# Nanobody variants against a bacterial DUF86 domain-containing protein

The nanobody covers a mostly helical surface on its target, a bacterial DUF86 domain-containing protein. Segments near both ends of the target chain form this patch, which mixes charged and hydrophobic side chains. All structures and binding effects described here are computed predictions, not laboratory measurements.

Target sequence: MNARRLRQLDYVGHMIDAIRLVHGYVEGTSREEFFADRKTQQAVILNILVLGEAATQLGNAYPEWAEQHSEVPWRSMRGMRNRLAHGYFEINLEVVWDTIKMSLPELEEKLAKVLHETPYREDL

Starting nanobody: EVQLVESGGGVVQPGGSLRLSCAASGFTLSTSYSYWYRQAAGIERELIASIITPRAIEYVKSVKGRFTISRDNSENTMYLQMNSLRAEDTGLYYCATVPLVPPGAPRRQHWGQGTLVTVSS

Computed backbone of the complex, before any changes:
Amino acid sequence: MNARRLRQLDYVGHMIDAIRLVHGYVEGTSREEFFADRKTQQAVILNILVLGEAATQLGNAYPEWAEQHSEVPWRSMRGMRNRLAHGYFEINLEVVWDTIKMSLPELEEKLAKVLHETPYREDL
Amino acid sequence: EVQLVESGGGVVQPGGSLRLSCAASGFTLSTSYSYWYRQAAGIERELIASIITPRAIEYVKSVKGRFTISRDNSENTMYLQMNSLRAEDTGLYYCATVPLVPPGAPRRQHWGQGTLVTVSS
């Protein structure tokens, strides 16, 4: 059986979806509440790992396309995955919280613009 | 299973308004990407408006300020409010969606059948 290869916009869509899930999980949550809520922490961390993995796979599968979209900080996204890839023993929740508040909103906007400019068109 | 049904098209004078509706079934609209396209005769289908996330709503230049895309999540319906209509807005209008899928799965765009908008005196 042949598995279909993911397209560039499939990876972008998964990145956006992961960001949206994180925003939903922390909606109305203070920093102190987040640091006290292990279930939410784990749900957020999983999605940041998905975000980083999708960015890594996109860069591996479509390096030229990724270079053409340098407005997206692919290197920073991979770096976040690498920090979290030390396993769950060494996750820095302060970095996670800062990522949620400082980095993800701008990243969401940039990725969504890419989708708008190159929408999914399976066939016509 | 996945279905999109457009309605609200018709004949309108230049400067007039129309509201297009797109009722969705078989998936949750609020977690999907939402699009409106149009196609004039002899021209390729053109994306005109999108909701990618609640924070990311985009329009092409030719409709910005005149058209508004929105969604009613309780009715699983998306809308296109079209104001200050011009003759060049005449065409077949399609809604489209890309539903949420599990991580790693390919994503598919689904289309409605279209609703005709004619702007003429």

Residues are numbered sequentially along each chain, not by an antibody scheme. Each variant makes one change to the working design, the best design so far.

## V98A

Problem: What happens when binder Val98, in CDR3, shrinks to alanine?

Solution: V98A is predicted to diminish binding, so valine stays. Val98 rests against target Tyr120, and alanine may be too short to reach that ring. The variant has no reliable modelled pose to confirm this.

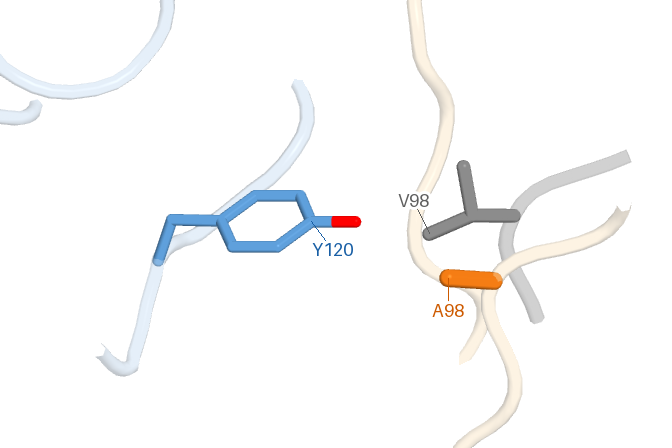
V98A beside target Tyr120, with the old side chain gray, the new one orange and the target blue. Each close-up shows one of several predicted models, with close polar atoms joined by dashes; the text counts only contacts that most of the models share.

## R55T

Problem: How does threonine compare with binder Arg55 in CDR2?

Solution: R55T is expected to hurt and is set aside. Arginine forms a salt bridge with target Glu108 and a hydrogen bond with target His23. Threonine's placement is uncertain, but it probably lacks the reach and charge this site favors.

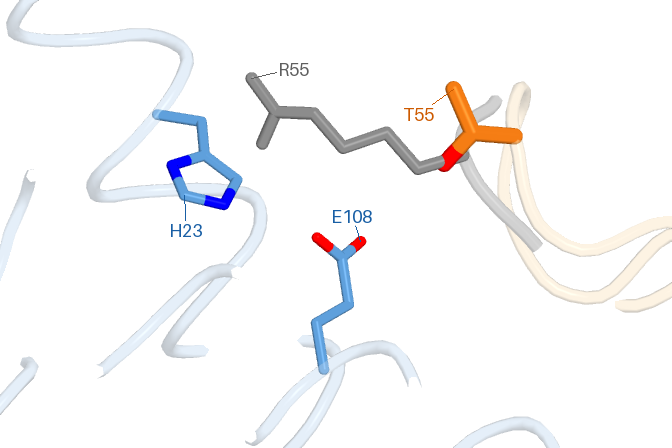
R55T with target His23 and Glu108.

## V98F

Problem: What does an aromatic ring do at binder position 98?

Solution: V98F is predicted to diminish binding, and Val98 remains. Phenylalanine could in principle stack with target Tyr120, but no dependable complex emerges. The rigid ring may fit poorly in the space valine occupies.

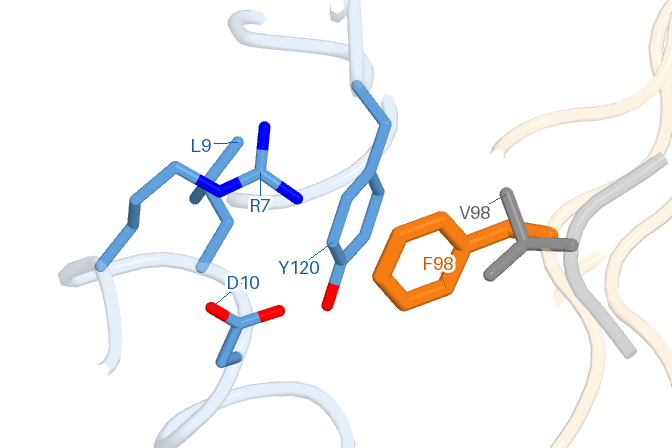
V98F laid onto the earlier design's pose, near target Arg7, Leu9, Asp10 and Tyr120.

## R107T

Problem: Binder Arg107 in CDR3 becomes threonine. What follows?

Solution: R107T is expected to hurt binding and is dropped. Arg107 pairs with target Asp17, lies against Gly13 and Tyr120, and makes backbone hydrogen bonds to Arg7 and Asp10. Threonine's contacts are unclear, but losing the salt bridge is a plausible cost.

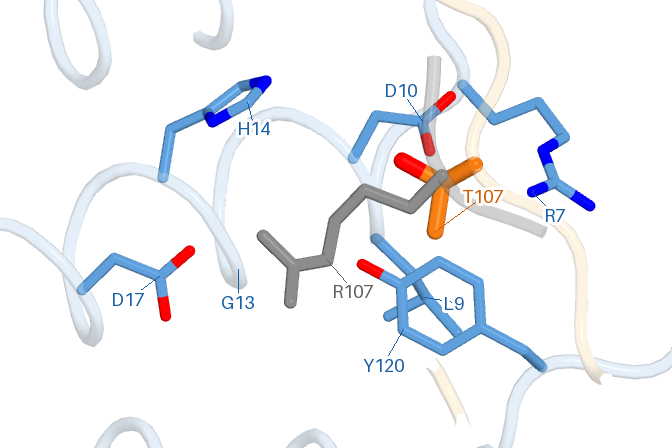
R107T overlaid on the earlier pose, with target residues including Asp10, Gly13, Asp17 and Tyr120.

## P102N

Problem: How does the design respond to asparagine in place of binder Pro102?

Solution: P102N is predicted to diminish binding, so proline is retained. Pro102 only grazes target His14, and the variant cannot be placed reliably, so contacts do not explain the result. Proline may help hold CDR3 in shape.

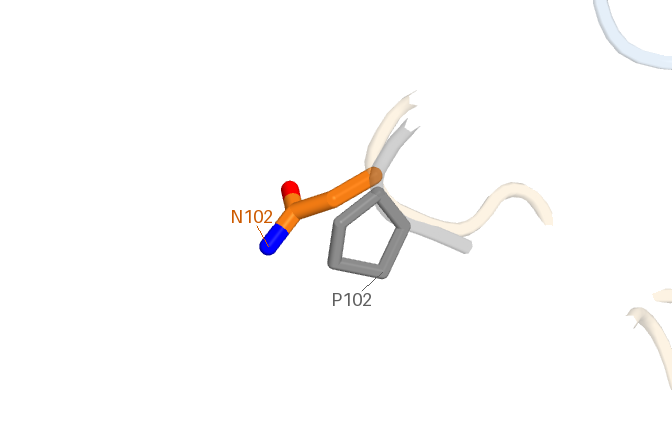
P102N, with no target residue near enough to be drawn.

## Y33F

Problem: What is the effect of removing the hydroxyl from binder Tyr33 in CDR1?

Solution: Y33F is predicted to boost binding and enters the working design. The ring loses hydrogen bonds to target Asp17 and the Gly13 backbone, along with its Tyr120 contact. It still touches Gly13 and Leu115 and now meets Ile16, suggesting that this patch prefers a nonpolar ring. A close approach between two positive residues, binder Arg71 and target Arg20, also disappears.

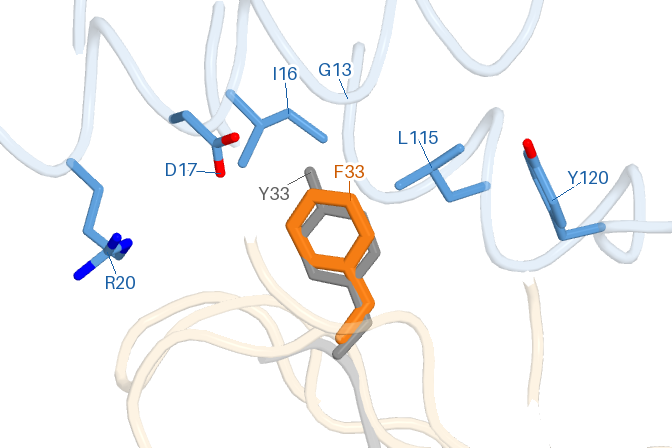
Y33F among target Gly13, Ile16, Asp17, Arg20, Leu115 and Tyr120.

## G104T

Problem: What happens when binder Gly104 in CDR3 becomes threonine?

Solution: G104T is expected to hurt severely, and glycine stays. Gly104 makes a backbone hydrogen bond to target His14. The variant yields no trustworthy pose, perhaps because a branched side chain crowds the loop or resists the shape that bond requires.

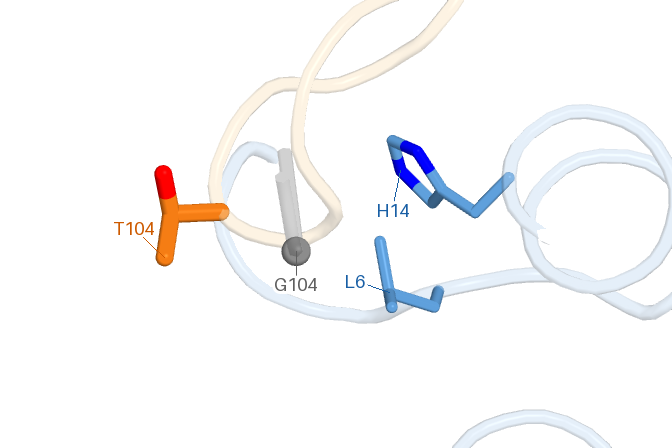
G104T laid onto the earlier pose, beside target Leu6 and His14.

## R107I

Problem: How does hydrophobic isoleucine fare at binder position 107?

Solution: R107I is predicted to diminish binding sharply and is discarded. Isoleucine cannot reproduce arginine's salt bridge to target Asp17. The backbone bonds to target Arg7, Asp10 and Tyr120 may suffer too, though the variant's geometry is unresolved.

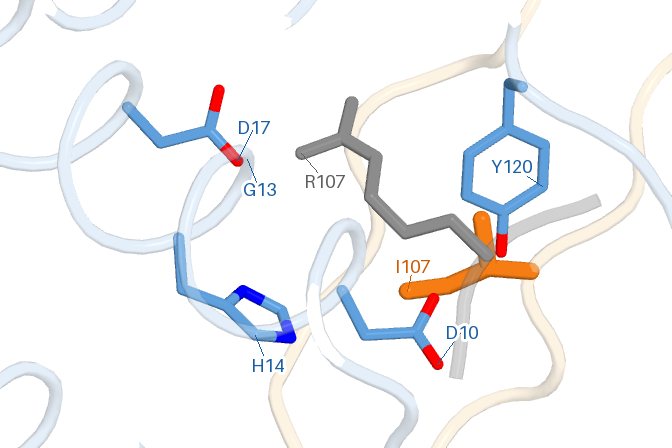
R107I superimposed on the earlier pose, with target Asp10, Gly13, His14, Asp17 and Tyr120.

## L100S

Problem: Binder Leu100 in CDR3 gives way to serine. What is the result?

Solution: L100S is expected to help and is carried forward. Leucine merely brushes target Asp17, whereas serine hydrogen-bonds to it. A small polar group probably suits these charged surroundings better. Elsewhere, binder Arg107 gains contact with target Gly13, while binder Glu58 loses contact with target Lys113.

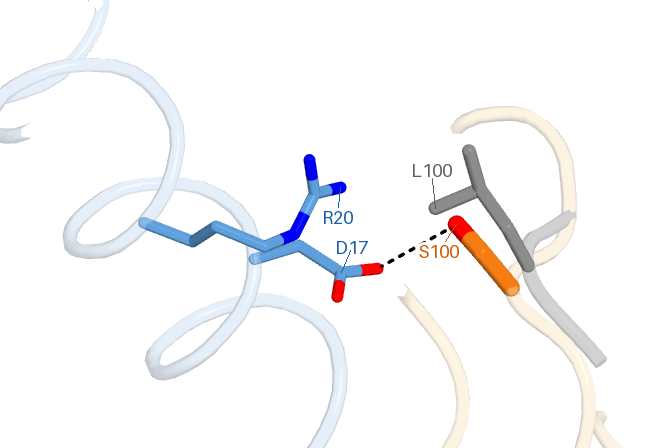
L100S with target Asp17 and Arg20.

## P106V

Problem: What does valine do in place of binder Pro106 in CDR3?

Solution: P106V leaves predicted binding about the same, so proline remains. Proline touches target Leu6, and valine additionally reaches Arg4, Arg5 and Asp10. Nonpolar contact with these charged residues may be worth little.

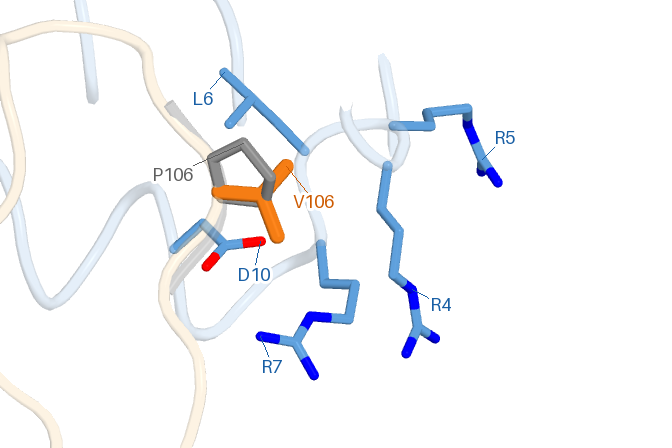
P106V near target Arg4, Arg5, Leu6, Arg7 and Asp10.

## T53F

Problem: What follows from replacing binder Thr53 in CDR2 with phenylalanine?

Solution: T53F is expected to hurt greatly and is not kept. The ring touches target Ile16, Arg20 and Glu108, but threonine's hydrogen bond to Glu108 vanishes, as does the salt bridge from binder Arg55. Those polar losses seem to outweigh the added packing, which includes binder Leu47 against target Pro119 and binder Trp111 against target Leu124.

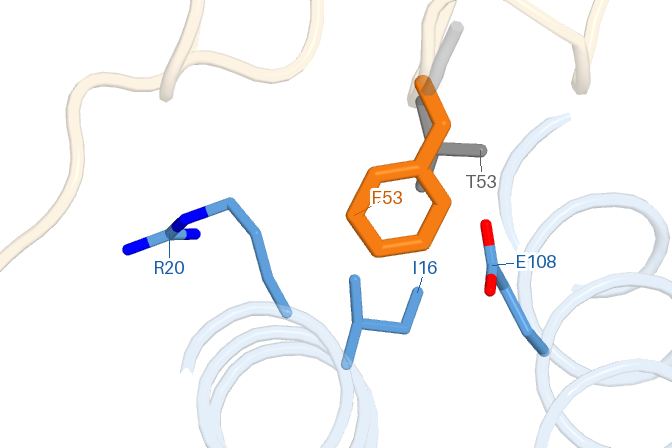
T53F with target Ile16, Arg20 and Glu108.

## V98M

Problem: How does methionine compare with binder Val98?

Solution: V98M is predicted to be roughly neutral, and the working design is unchanged. Methionine preserves the contact with target Tyr120, perhaps because it is longer than alanine and more adaptable than phenylalanine. Meanwhile, binder Arg107 loses its packing against target Gly13 and approaches the like-charged target Arg20.

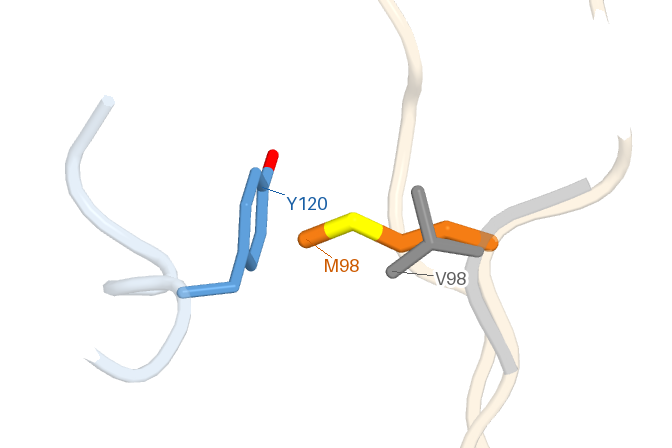
V98M beside target Tyr120.

## A56V

Problem: What happens when binder Ala56 in CDR2 grows to valine?

Solution: A56V is expected neither to help nor to hurt appreciably, so alanine stays. Alanine hardly reaches target Ala112, while valine sits against both Ala112 and Glu109. Binder Glu58 also regains target Lys113, and binder Arg107 makes a backbone hydrogen bond to target Tyr120. The contacts do not explain why these additions bring no benefit.

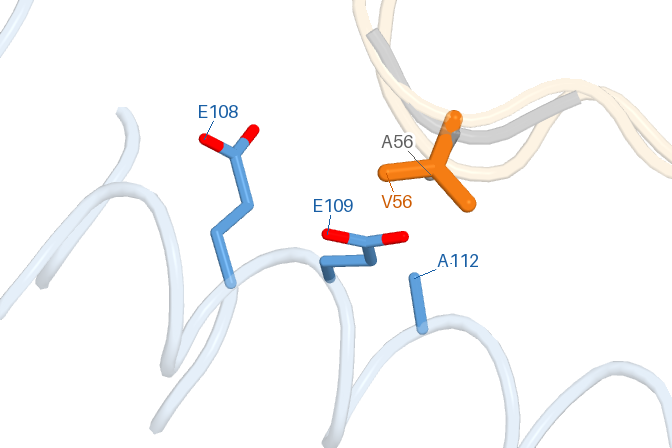
A56V near target Glu108, Glu109 and Ala112.

## R107L

Problem: What does leucine do at binder position 107?

Solution: R107L is predicted to diminish binding greatly, and arginine is retained. No convincing bound arrangement emerges. Like threonine and isoleucine, leucine is shorter than arginine and uncharged, which points to the pairing with target Asp17 as the likely shared loss.

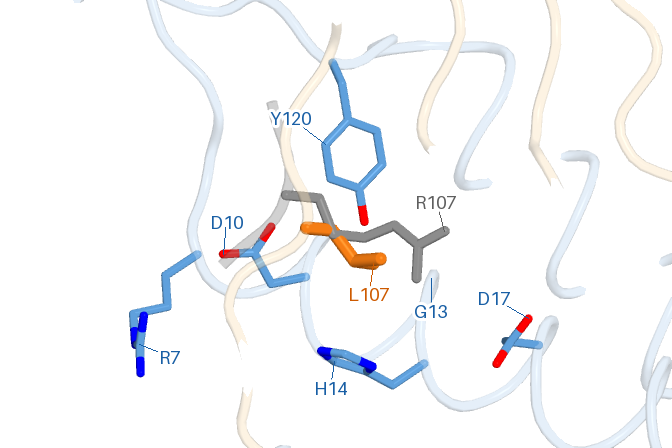
R107L among target Arg7, Asp10, Gly13, His14, Asp17 and Tyr120.

## E58H

Problem: Histidine replaces binder Glu58 in CDR2. How does the variant fare?

Solution: E58H is predicted to boost binding and joins the working design. Glutamate contacts only target His116. Histidine keeps that contact, adds Ala112 and Lys113, and hydrogen-bonds to Glu109. Replacing a negative charge with a hydrogen-bond donor plausibly suits this acidic neighbor. Binder Pro106 also picks up target Arg4.

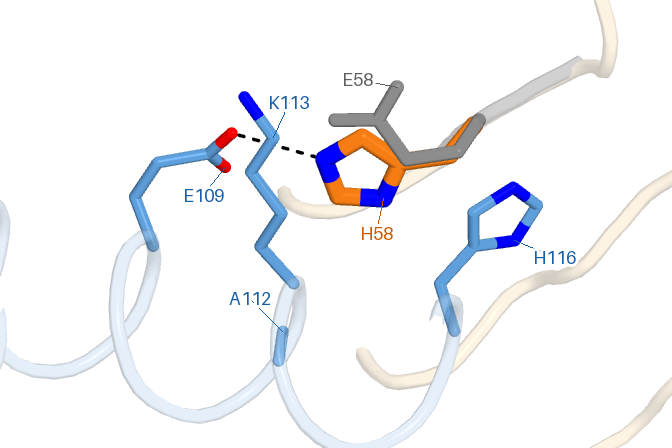
E58H with target Glu109, Ala112, Lys113 and His116.

## S100T

Problem: What is the effect of threonine in place of binder Ser100?

Solution: S100T makes little difference to predicted binding, so serine stays. In the current working design, serine only skims target Asp17 and Arg20. Threonine hydrogen-bonds to Asp17, and binder Gln109 gains a bond to the backbone of target Tyr120. Being small and polar may therefore matter more here than any particular hydrogen bond.

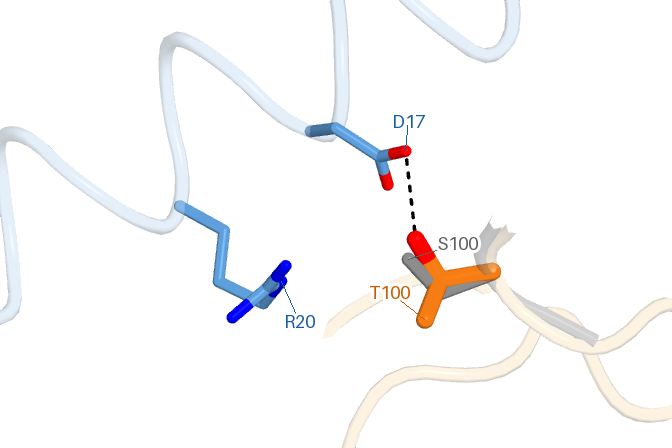
S100T beside target Asp17 and Arg20.

## The final design

The best design carries Y33F, L100S and E58H. Together they are predicted to boost binding greatly over the start, and the interface is modelled with confidence.

Final nanobody: EVQLVESGGGVVQPGGSLRLSCAASGFTLSTSFSYWYRQAAGIERELIASIITPRAIHYVKSVKGRFTISRDNSENTMYLQMNSLRAEDTGLYYCATVPSVPPGAPRRQHWGQGTLVTVSS

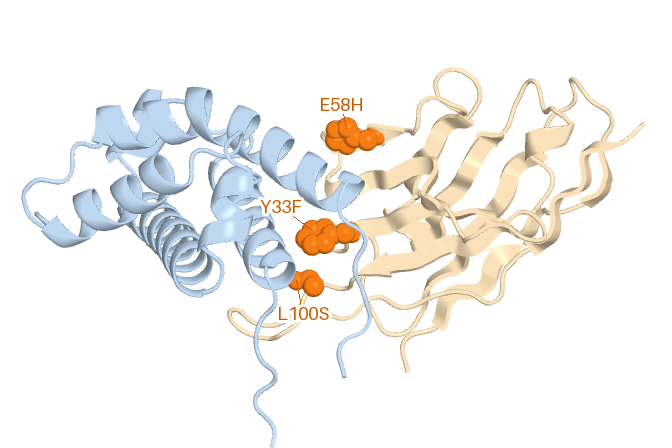
The whole final complex, with the target pale blue, the binder pale orange and side chains that differ from the start as orange spheres.

## What this target wants from a binder

The predictions favor nonpolar packing combined with well-matched polar contacts. Binder Phe33 and Ile52 cover target Ile16 and Leu115, while valine or methionine at binder position 98 meets target Tyr120.

The target's acidic residues appear to need suitable partners: binder Arg107 for Asp17, binder Thr53 and Arg55 for Glu108, and binder His58 for Glu109. In CDR3, the predictions also favor a small polar residue at position 100, along with Pro102 and Gly104, which may support the loop's shape.

The changes to avoid, on these predictions, are shorter uncharged replacements for binder Arg55 or Arg107, phenylalanine at 53 or 98, and alanine at 98. Extra packing alone, as with valine at 56 or 106, is not expected to help.